Q: What chemical problem does a binder face on this Gfo/Idh/MocA family oxidoreductase from a Candidatus Bathyarchaeota archaeon?

A: It must cover greasy groups while making up for the water it strips from polar ones. Every structure and binding outcome here is computed, not measured.

Q: The binder is a nanobody, and both chains are numbered sequentially, without an antibody scheme.

The target: MNTYRGVIIGCGPRAHDHAVAYRNCKQAEFVTVADIDEGRARNFSEKYGVRYYLNAEEMVEQEKPDIVTIATKEEPRCQLTIMAARYGVMAIVAEKPMASNISEARRMVKV

The starting design: QVQLQESGGGLVQAGGSLKLSCTASGLTSSNAALGWFRQIARKKREFVASISISDGSTNYLDSVKGRFIISRDDAKNTLYLQMNSLKPEDTAVYYCAAILMDDTGHYYIYLPYWGQGTQVTVSS

Computed backbone of the complex, before any changes:
Amino acid sequence: MNTYRGVIIGCGPRAHDHAVAYRNCKQAEFVTVADIDEGRARNFSEKYGVRYYLNAEEMVEQEKPDIVTIATKEEPRCQLTIMAARYGVMAIVAEKPMASNISEARRMVKV
Amino acid sequence: QVQLQESGGGLVQAGGSLKLSCTASGLTSSNAALGWFRQIARKKREFVASISISDGSTNYLDSVKGRFIISRDDAKNTLYLQMNSLKPEDTAVYYCAAILMDDTGHYYIYLPYWGQGTQVTVSS
Repeated sequence: MNTYRGVIIGCGPRAHDHAVAYRNCKQAEFVTVADIDEGRARNFSEKYGVRYYLNAEEMVEQEKPDIVTIATKEEPRCQLTIMAARYGVMAIVAEKPMASNISEARRMVKV
Repeated sequence: QVQLQESGGGLVQAGGSLKLSCTASGLTSSNAALGWFRQIARKKREFVASISISDGSTNYLDSVKGRFIISRDDAKNTLYLQMNSLKPEDTAVYYCAAILMDDTGHYYIYLPYWGQGTQVTVSS
């Protein structure tokens, strides 16, 4: 059975919903998490038994995941989505709201 | 499954022109952005141009506006980048990209697809 490898960026309260969704999915697992706040990252890491990073781009570069889940507050979501797309991941899952229309989503390919 | 194949790269003199092509297969009509990125040696990939499948709107990197023209032929499933007035600074590997977006109601899912790249070299 092929298992897709996911990572979670943002270890706040909403991230737990994503972690539970991964654990209920036979086809995917999450392997690492990242948060700029080490306390949140470490606590999340301990709860789910995964390694953590303090830099999201470093995590994506090193882990080469299939799926990037962005569970941060709204402000960094667009930039993180663009970063993940550059690394050629299969899918990016982002919390809403991010952009209010399709034009904002298209701008996400800009640097 | 979306697959992208670039062609049309090569060596060209400064001031010259080149037209890149990207053949897409497996691309369904939906909310998507098609575009070109480039990677200049030892730098991060940078956005060059995009075109929306839904309404045909375009966006360009400021430094290429007026020189590069992105276009699409729906019948051939082909994306083009016409590059005019080329400068040595435009030397890079050019990548075709398709970013599909699906709105699940609670989340956006973005599905990026990349070609393997084509080299463009602009000599002085």

The start has no reliable pose, so no contacts can be assigned. Do Y110L and L111M, in its CDR3 loop, improve binding?

A: No, they are predicted to be roughly neutral. The pose stays uncertain, so the start remains the working design.

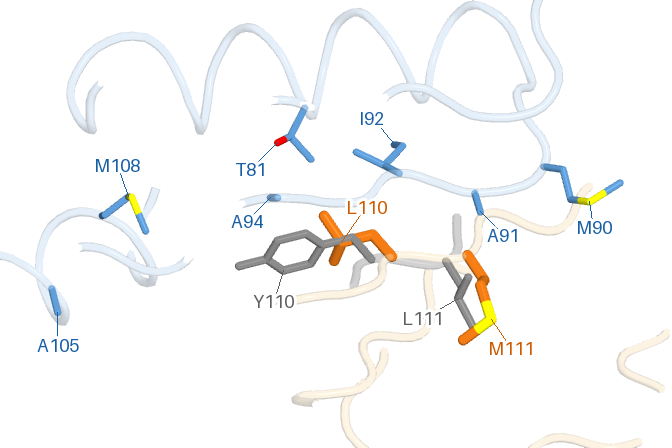
Y110L and L111M near target M90, A91 and I92, with old side chains gray, new ones orange and target residues blue. In every panel, a dashed line is a polar contact in that particular model; some don't hold up in repeat predictions, and the text doesn't count them.

Q: Is there any benefit from S52Q and N59D in CDR2, again without known contacts?

A: No predicted benefit, no harm. This mutant also fails to settle on the target and is dropped.

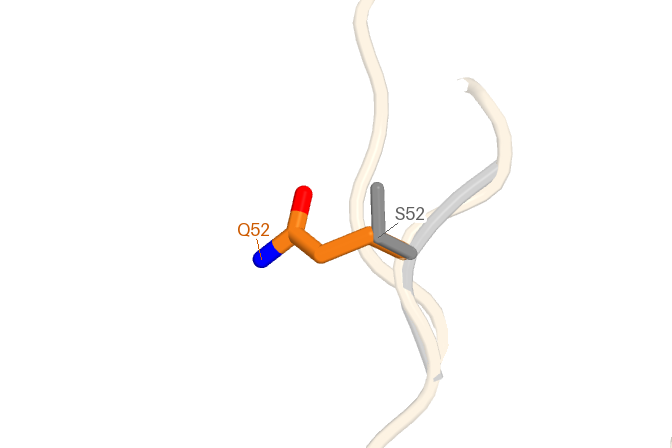
S52Q, with the old binder overlaid on the new pose and no target residue close enough to draw.

Q: Do S52R and P112F, in CDR2 and CDR3 of the still unplaced binder, weaken its hold?

A: No, the predicted hold becomes firmer, and this is now the working design. A pose emerges, with F112 against target A85, M90 and I92 and hydrogen-bonded to M90 backbone to backbone. Phenylalanine supplies a greasy ring and the backbone NH that proline lacks. Binder R52 sits near the like-charged target K110, so P112F is the likelier cause, though it isn't isolated.

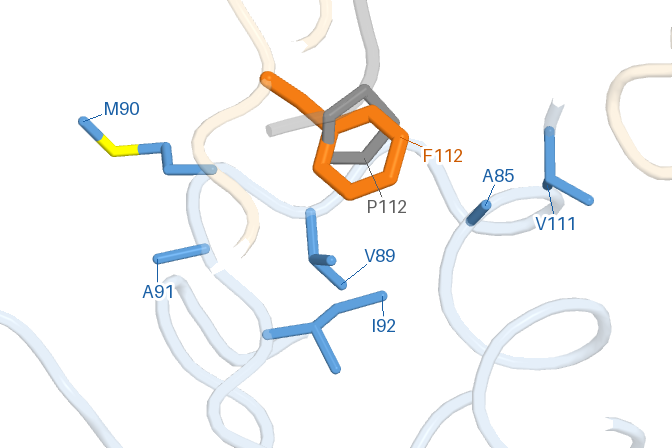
P112F beside target A85, M90 and I92.

Q: In CDR3, M101 touches target V109, D103 forms a salt bridge with target K96, and Y107 lies against target H18, V93 and E95. Do M101I, D103G and Y107V improve binding?

A: No, the prediction is about level, and they are dropped. I101 loses contact, V107 meets target V93 and A94, and the backbones of G103 and G105 bond to target K96. Those bonds may offset the lost salt bridge.

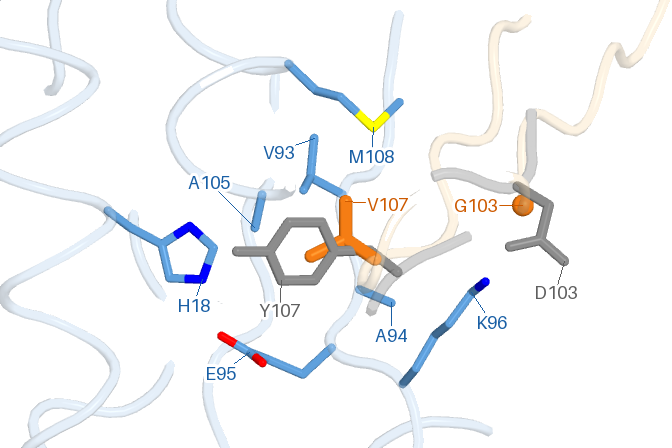
Y107V and D103G near target V93, A94 and K96, with the old binder overlaid on the new pose.

Q: Binder Y108 pairs its backbone with target A94 and leans on target K96. With M101 and Y107 placed as before, is there any benefit from M101E, Y107L and Y108V?

A: Yes, a predicted benefit, and all are kept. E101 still touches target V109, L107 keeps target V93 and E95, and V108 retains the tyrosine's contacts. Binder D103 now also rests against target K96. Compact aliphatic residues may suit this strand-like pairing, but no single edit can take the credit.

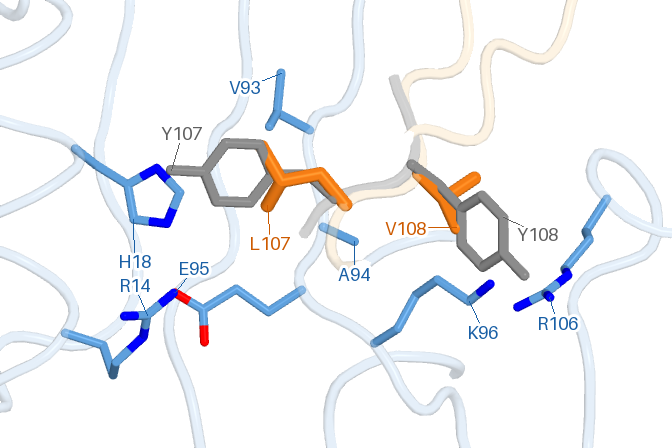
Y107L and Y108V along target V93, A94, E95 and K96.

Q: Binder D103 has that salt bridge, while Y110 contacts target T81, I92 and V109 and pairs with the I92 backbone. Do D103N and Y110L weaken the hold?

A: No, the modelled hold is firmer, and both join the working design. N103 stays against target K96 without the charge, L110 keeps only the backbone bond, and V108 gains target M98. The contacts, mostly losses, don't readily explain the gain.

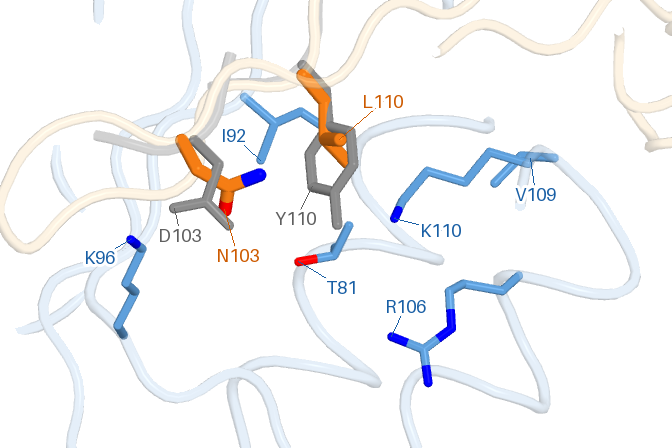
Y110L and D103N near target T81, I92 and K96.

Q: S29 in CDR1 and L100 in CDR3 have no lasting contacts, and binder H106 pairs with the target K96 backbone. Do S29T, L100V and H106R improve binding?

A: No, they are roughly neutral in the prediction and aren't kept. T29 and V100 remain out of contact. Binder R106 adds salt bridges to target D17 and E95 but approaches target R14, whose positive charge may cancel the gain.

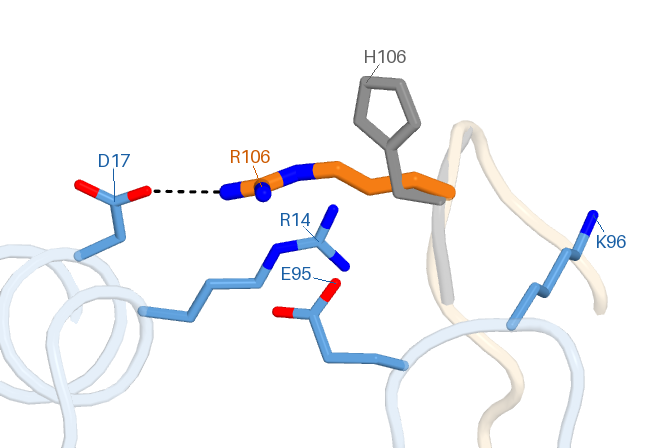
H106R among target R14, D17, E95 and K96.

Q: A33 in CDR1 touches target K110, and binder N103 touches target K96. Is there any benefit from A33D and N103D?

A: None, the pair is a predicted liability. D103 restores its salt bridge, while D33 leaves target K110 and only grazes target R106. Stripping water from these carboxylates may cost more than the nearby positive charges repay.

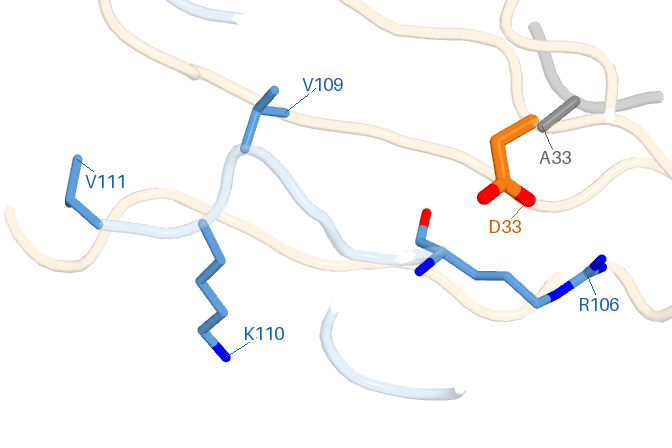
A33D near target R106, V109 and K110.

Q: Binder V108 contacts target A94, K96 and M98, I109 touches target V93, and F112 holds its patch. Do V108Y, I109Y and F112L weaken the hold?

A: No, the computed hold is about the same, and the working design stands. The tyrosines keep the old contacts, with Y108 also leaning on target A94. L112 touches target A85 and V89 and keeps its bond to M90. Leucine's greasy character probably makes it tolerable in this combination.

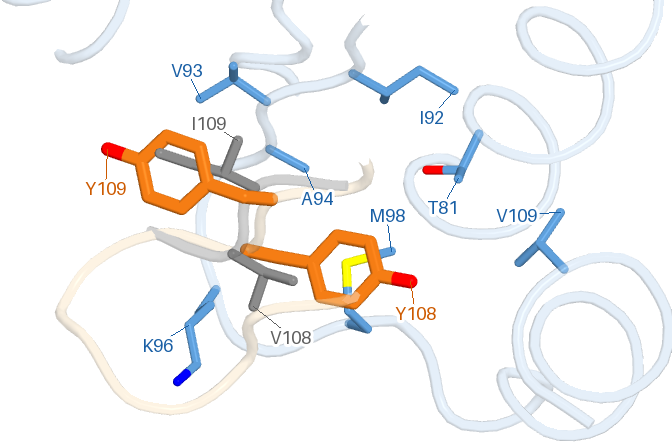
V108Y and I109Y near target V93, A94, K96 and M98.

Q: S50 in CDR2 grazes target R107, binder L107 lies against target V93 and E95, and F112 against target A85, M90 and I92. Do S50N, L107I and F112P improve binding?

A: No, predicted binding is far worse, and the pose becomes unreliable. Proline is the main suspect, since it removes both the ring and the backbone NH, and every design carrying it at 112 lacks a dependable pose.

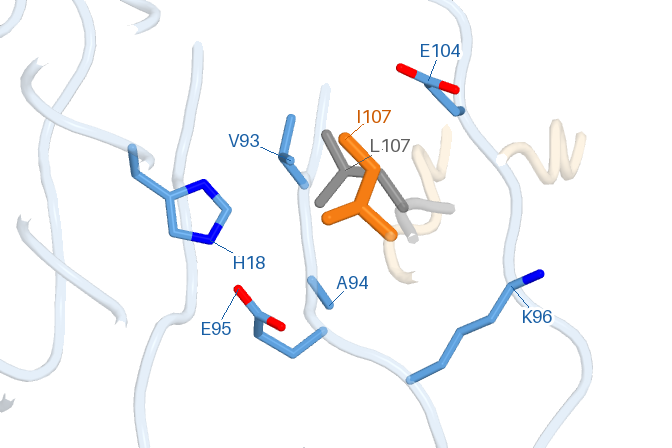
L107I near target H18, V93 and E95.

Q: From those same contacts, is there any benefit from S50N and L107A?

A: None, the model marks them as a liability. N50 bonds to the target K110 backbone, but A107 only brushes target V93, A94 and K96, probably because alanine is too short. The pose survives with N50 present, so S50N alone is unlikely to explain the previous collapse.

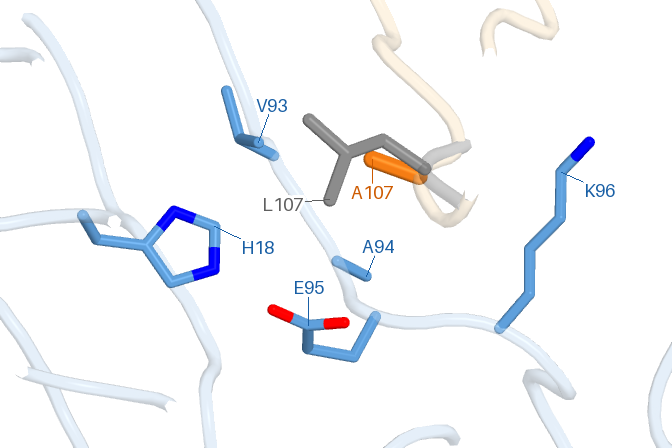
L107A near target V93, A94 and K96.

Q: In CDR3, I99 skims target V109, E101 now has no stable contact, and F112 sits in its usual place. Do I99F, E101W and F112Y weaken the hold?

A: Yes, the predicted hold is greatly reduced. F99 only grazes target V111, W101 finds no partner, and Y112 keeps the phenylalanine's contacts. The contacts don't explain the drop. A hydroxyl in a greasy patch could be costly, as could bulky rings with little to cover.

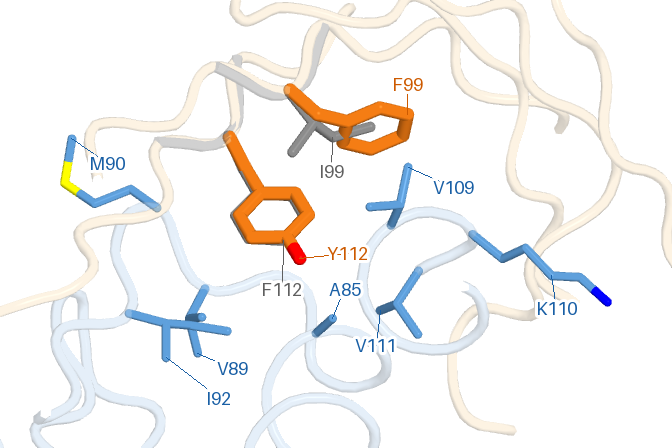
F112Y and I99F near target A85, M90, I92 and V111.

Q: Binder L107 touches target V93 and E95, L110 pairs with the target I92 backbone, and F112 is unchanged. Do L107I, L110R and F112L improve binding?

A: No, they make predicted binding worse. I107 loses target V93, and V108 loses target M98. Binder R110 keeps the backbone bond but brings a charge against the greasy target M108. L112 still covers its patch and was tolerated earlier, so the other edits look more suspect.

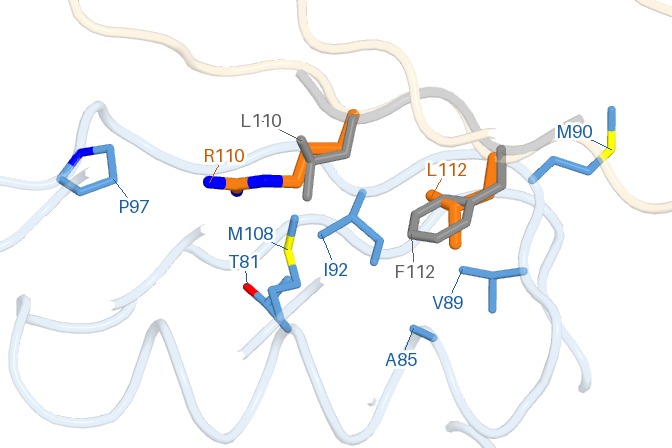
F112L and L110R near target A85, M90, I92 and M108.

Q: Binder E101 is free, H106 pairs with target K96, and L111 skims target M90 and A91. Is there any benefit from E101Q, H106N and L111K?

A: Neither benefit nor harm is predicted, so they are dropped. Q101 reaches target V111, N106 keeps the backbone bond, and K111 only brushes target M90. Position 111 probably tolerates a charge because it is so lightly engaged.

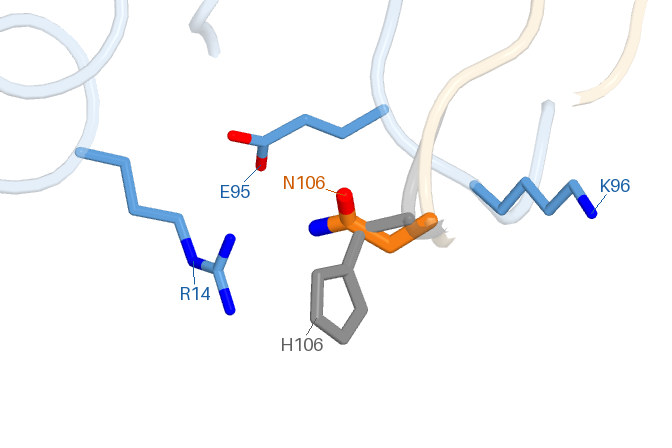
H106N near target R14, E95 and K96.

Q: Binder L100 and D102 have no lasting contacts, and H106 has its backbone bond to target K96. Do L100V, D102I and H106R weaken the hold?

A: No, the predicted hold is firmer, and this becomes the working design. Binder R106 bridges to target D17 and E95, this time without crowding R14. L107 gains target H18, and T104 replaces G105 in bonding to target K96. V100 and I102 touch nothing consistently. Since L100V and H106R were neutral alongside S29T, D102I may help indirectly, perhaps by reshaping the loop.

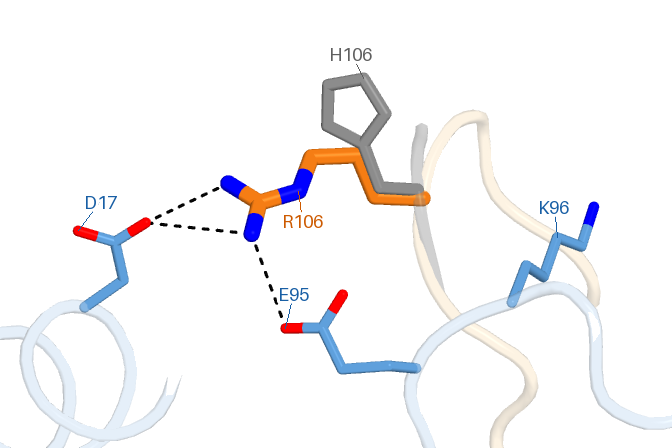
H106R beside target D17, E95 and K96.

Q: Binder R52 now sits near the like-charged target R106, N59 touches target K110, and F112 covers target A85, M90 and I92. Do R52K, N59D and F112Q improve binding?

A: No, computed binding is far worse. K52 meets target I102 and R106, and D59 gains a salt bridge to target K110. Q112 keeps target A85 and bonds to the V89 and M90 backbone, but no longer covers M90 or I92. Framework K44 and R45 also lose their grip on target R86. The new polar bonds seem a poor exchange for nonpolar cover.

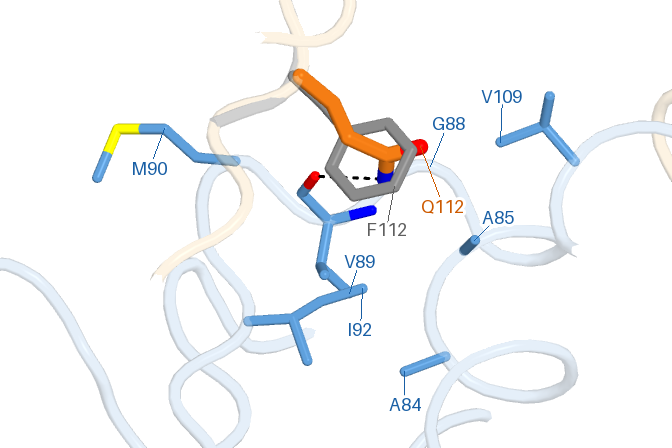
F112Q near target A85, V89, M90 and I92.

Q: With binder N59 on target K110, L111 skimming target M90 and A91, and F112 in place, is there any benefit from N59Y, L111I and F112H?

A: None, they are a large predicted liability. Y59 moves to target R107, and I111 meets target A91. H112 keeps target M90 and I92 but loses A85. A more polar ring may suit this patch poorly, though the edits can't be separated.

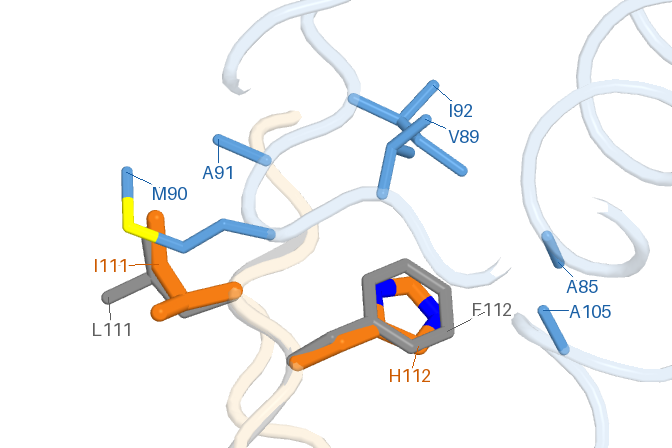
F112H and L111I near target A85, M90, A91 and I92.

Q: Neither S29 in CDR1 nor S57 in CDR2 stays in contact with the target. Do S29T and S57G weaken the hold?

A: No, the modelled hold is essentially unaffected, probably because both remain outside the interface. The working design stands.

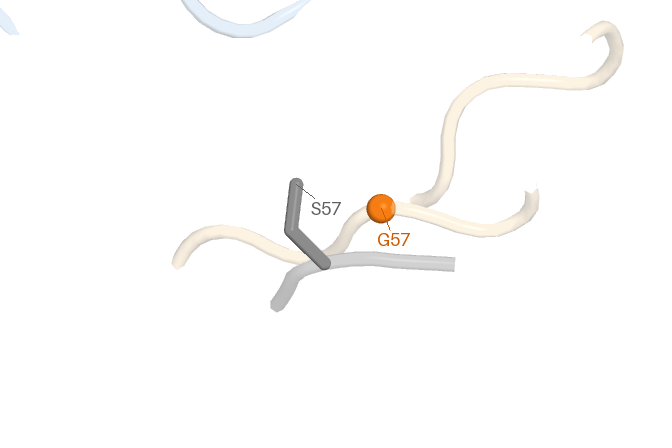
S57G, with no target residue close enough to draw.

Q: Binder R52 is near target R106, T104 bonds through its backbone to target K96, and L110 pairs with target I92 and touches target M108. Do R52W, T104E and L110Y improve binding?

A: No, predicted binding is far worse. W52 lies against target V109 and K110, and Y110 regains target T81, I92 and V109, while E104 loses contact. Binder V108 also loses target M98, which it gained when Y110 was replaced. Tyrosine may shift the loop unfavorably, but any of these edits could contribute.

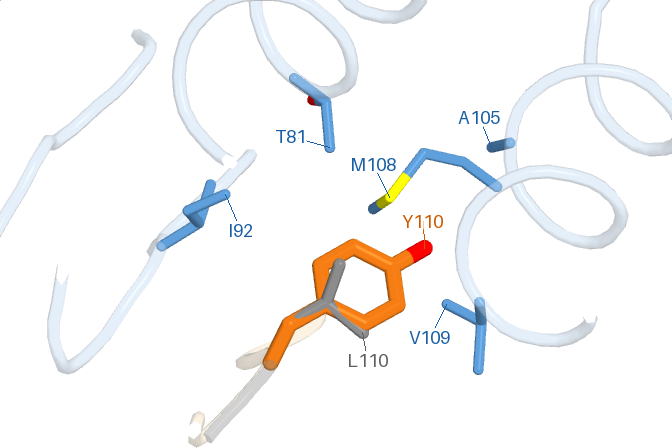
L110Y near target T81, I92, M108 and V109.

Q: Which design is best overall?

A: The mutant that adds L100V, D102I and H106R, carrying forward S52R, P112F, M101E, Y107L, Y108V, D103N and Y110L. Its predicted binding is far better than the start's, with a confidently modelled interface.

Its sequence: QVQLQESGGGLVQAGGSLKLSCTASGLTSSNAALGWFRQIARKKREFVASIRISDGSTNYLDSVKGRFIISRDDAKNTLYLQMNSLKPEDTAVYYCAAIVEINTGRLVILLFYWGQGTQVTVSS

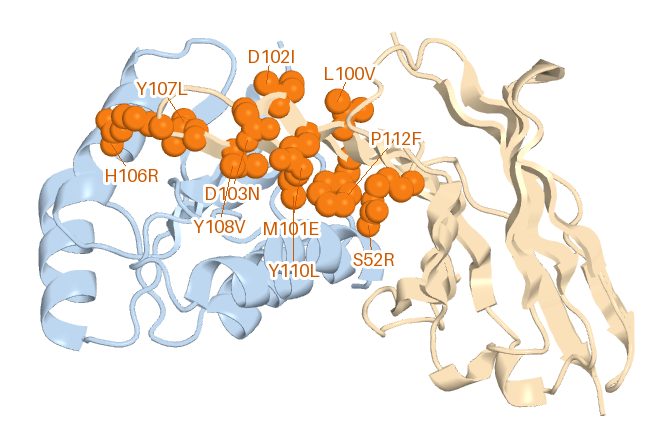
The final complex, with the target pale blue, the binder pale orange and side chains that differ from the start as orange spheres.

Q: What does this target want from a binder?

A: The predictions favor a CDR3 that runs alongside the target's strand, with binder 106, 108, 110 and 112 bonding to the backbone of target K96, A94, I92 and M90. They favor phenylalanine at 112, leucine at 107 and 110, nonpolar residues at 108 and 109, and neutral asparagine at 103. Arginine at 106 suits target D17 and E95, though it helps only in combination.

The framework supports this. Binder K44 bridges to target E57, R45 and W114 bond to the target backbone around R86 to V89, and F47 covers target V109 and V111.

With the caution that every edit comes in a group, the predictions argue against proline or polar side chains at 112, alanine at 107, arginine or tyrosine at 110, and trading nonpolar cover for salt bridges.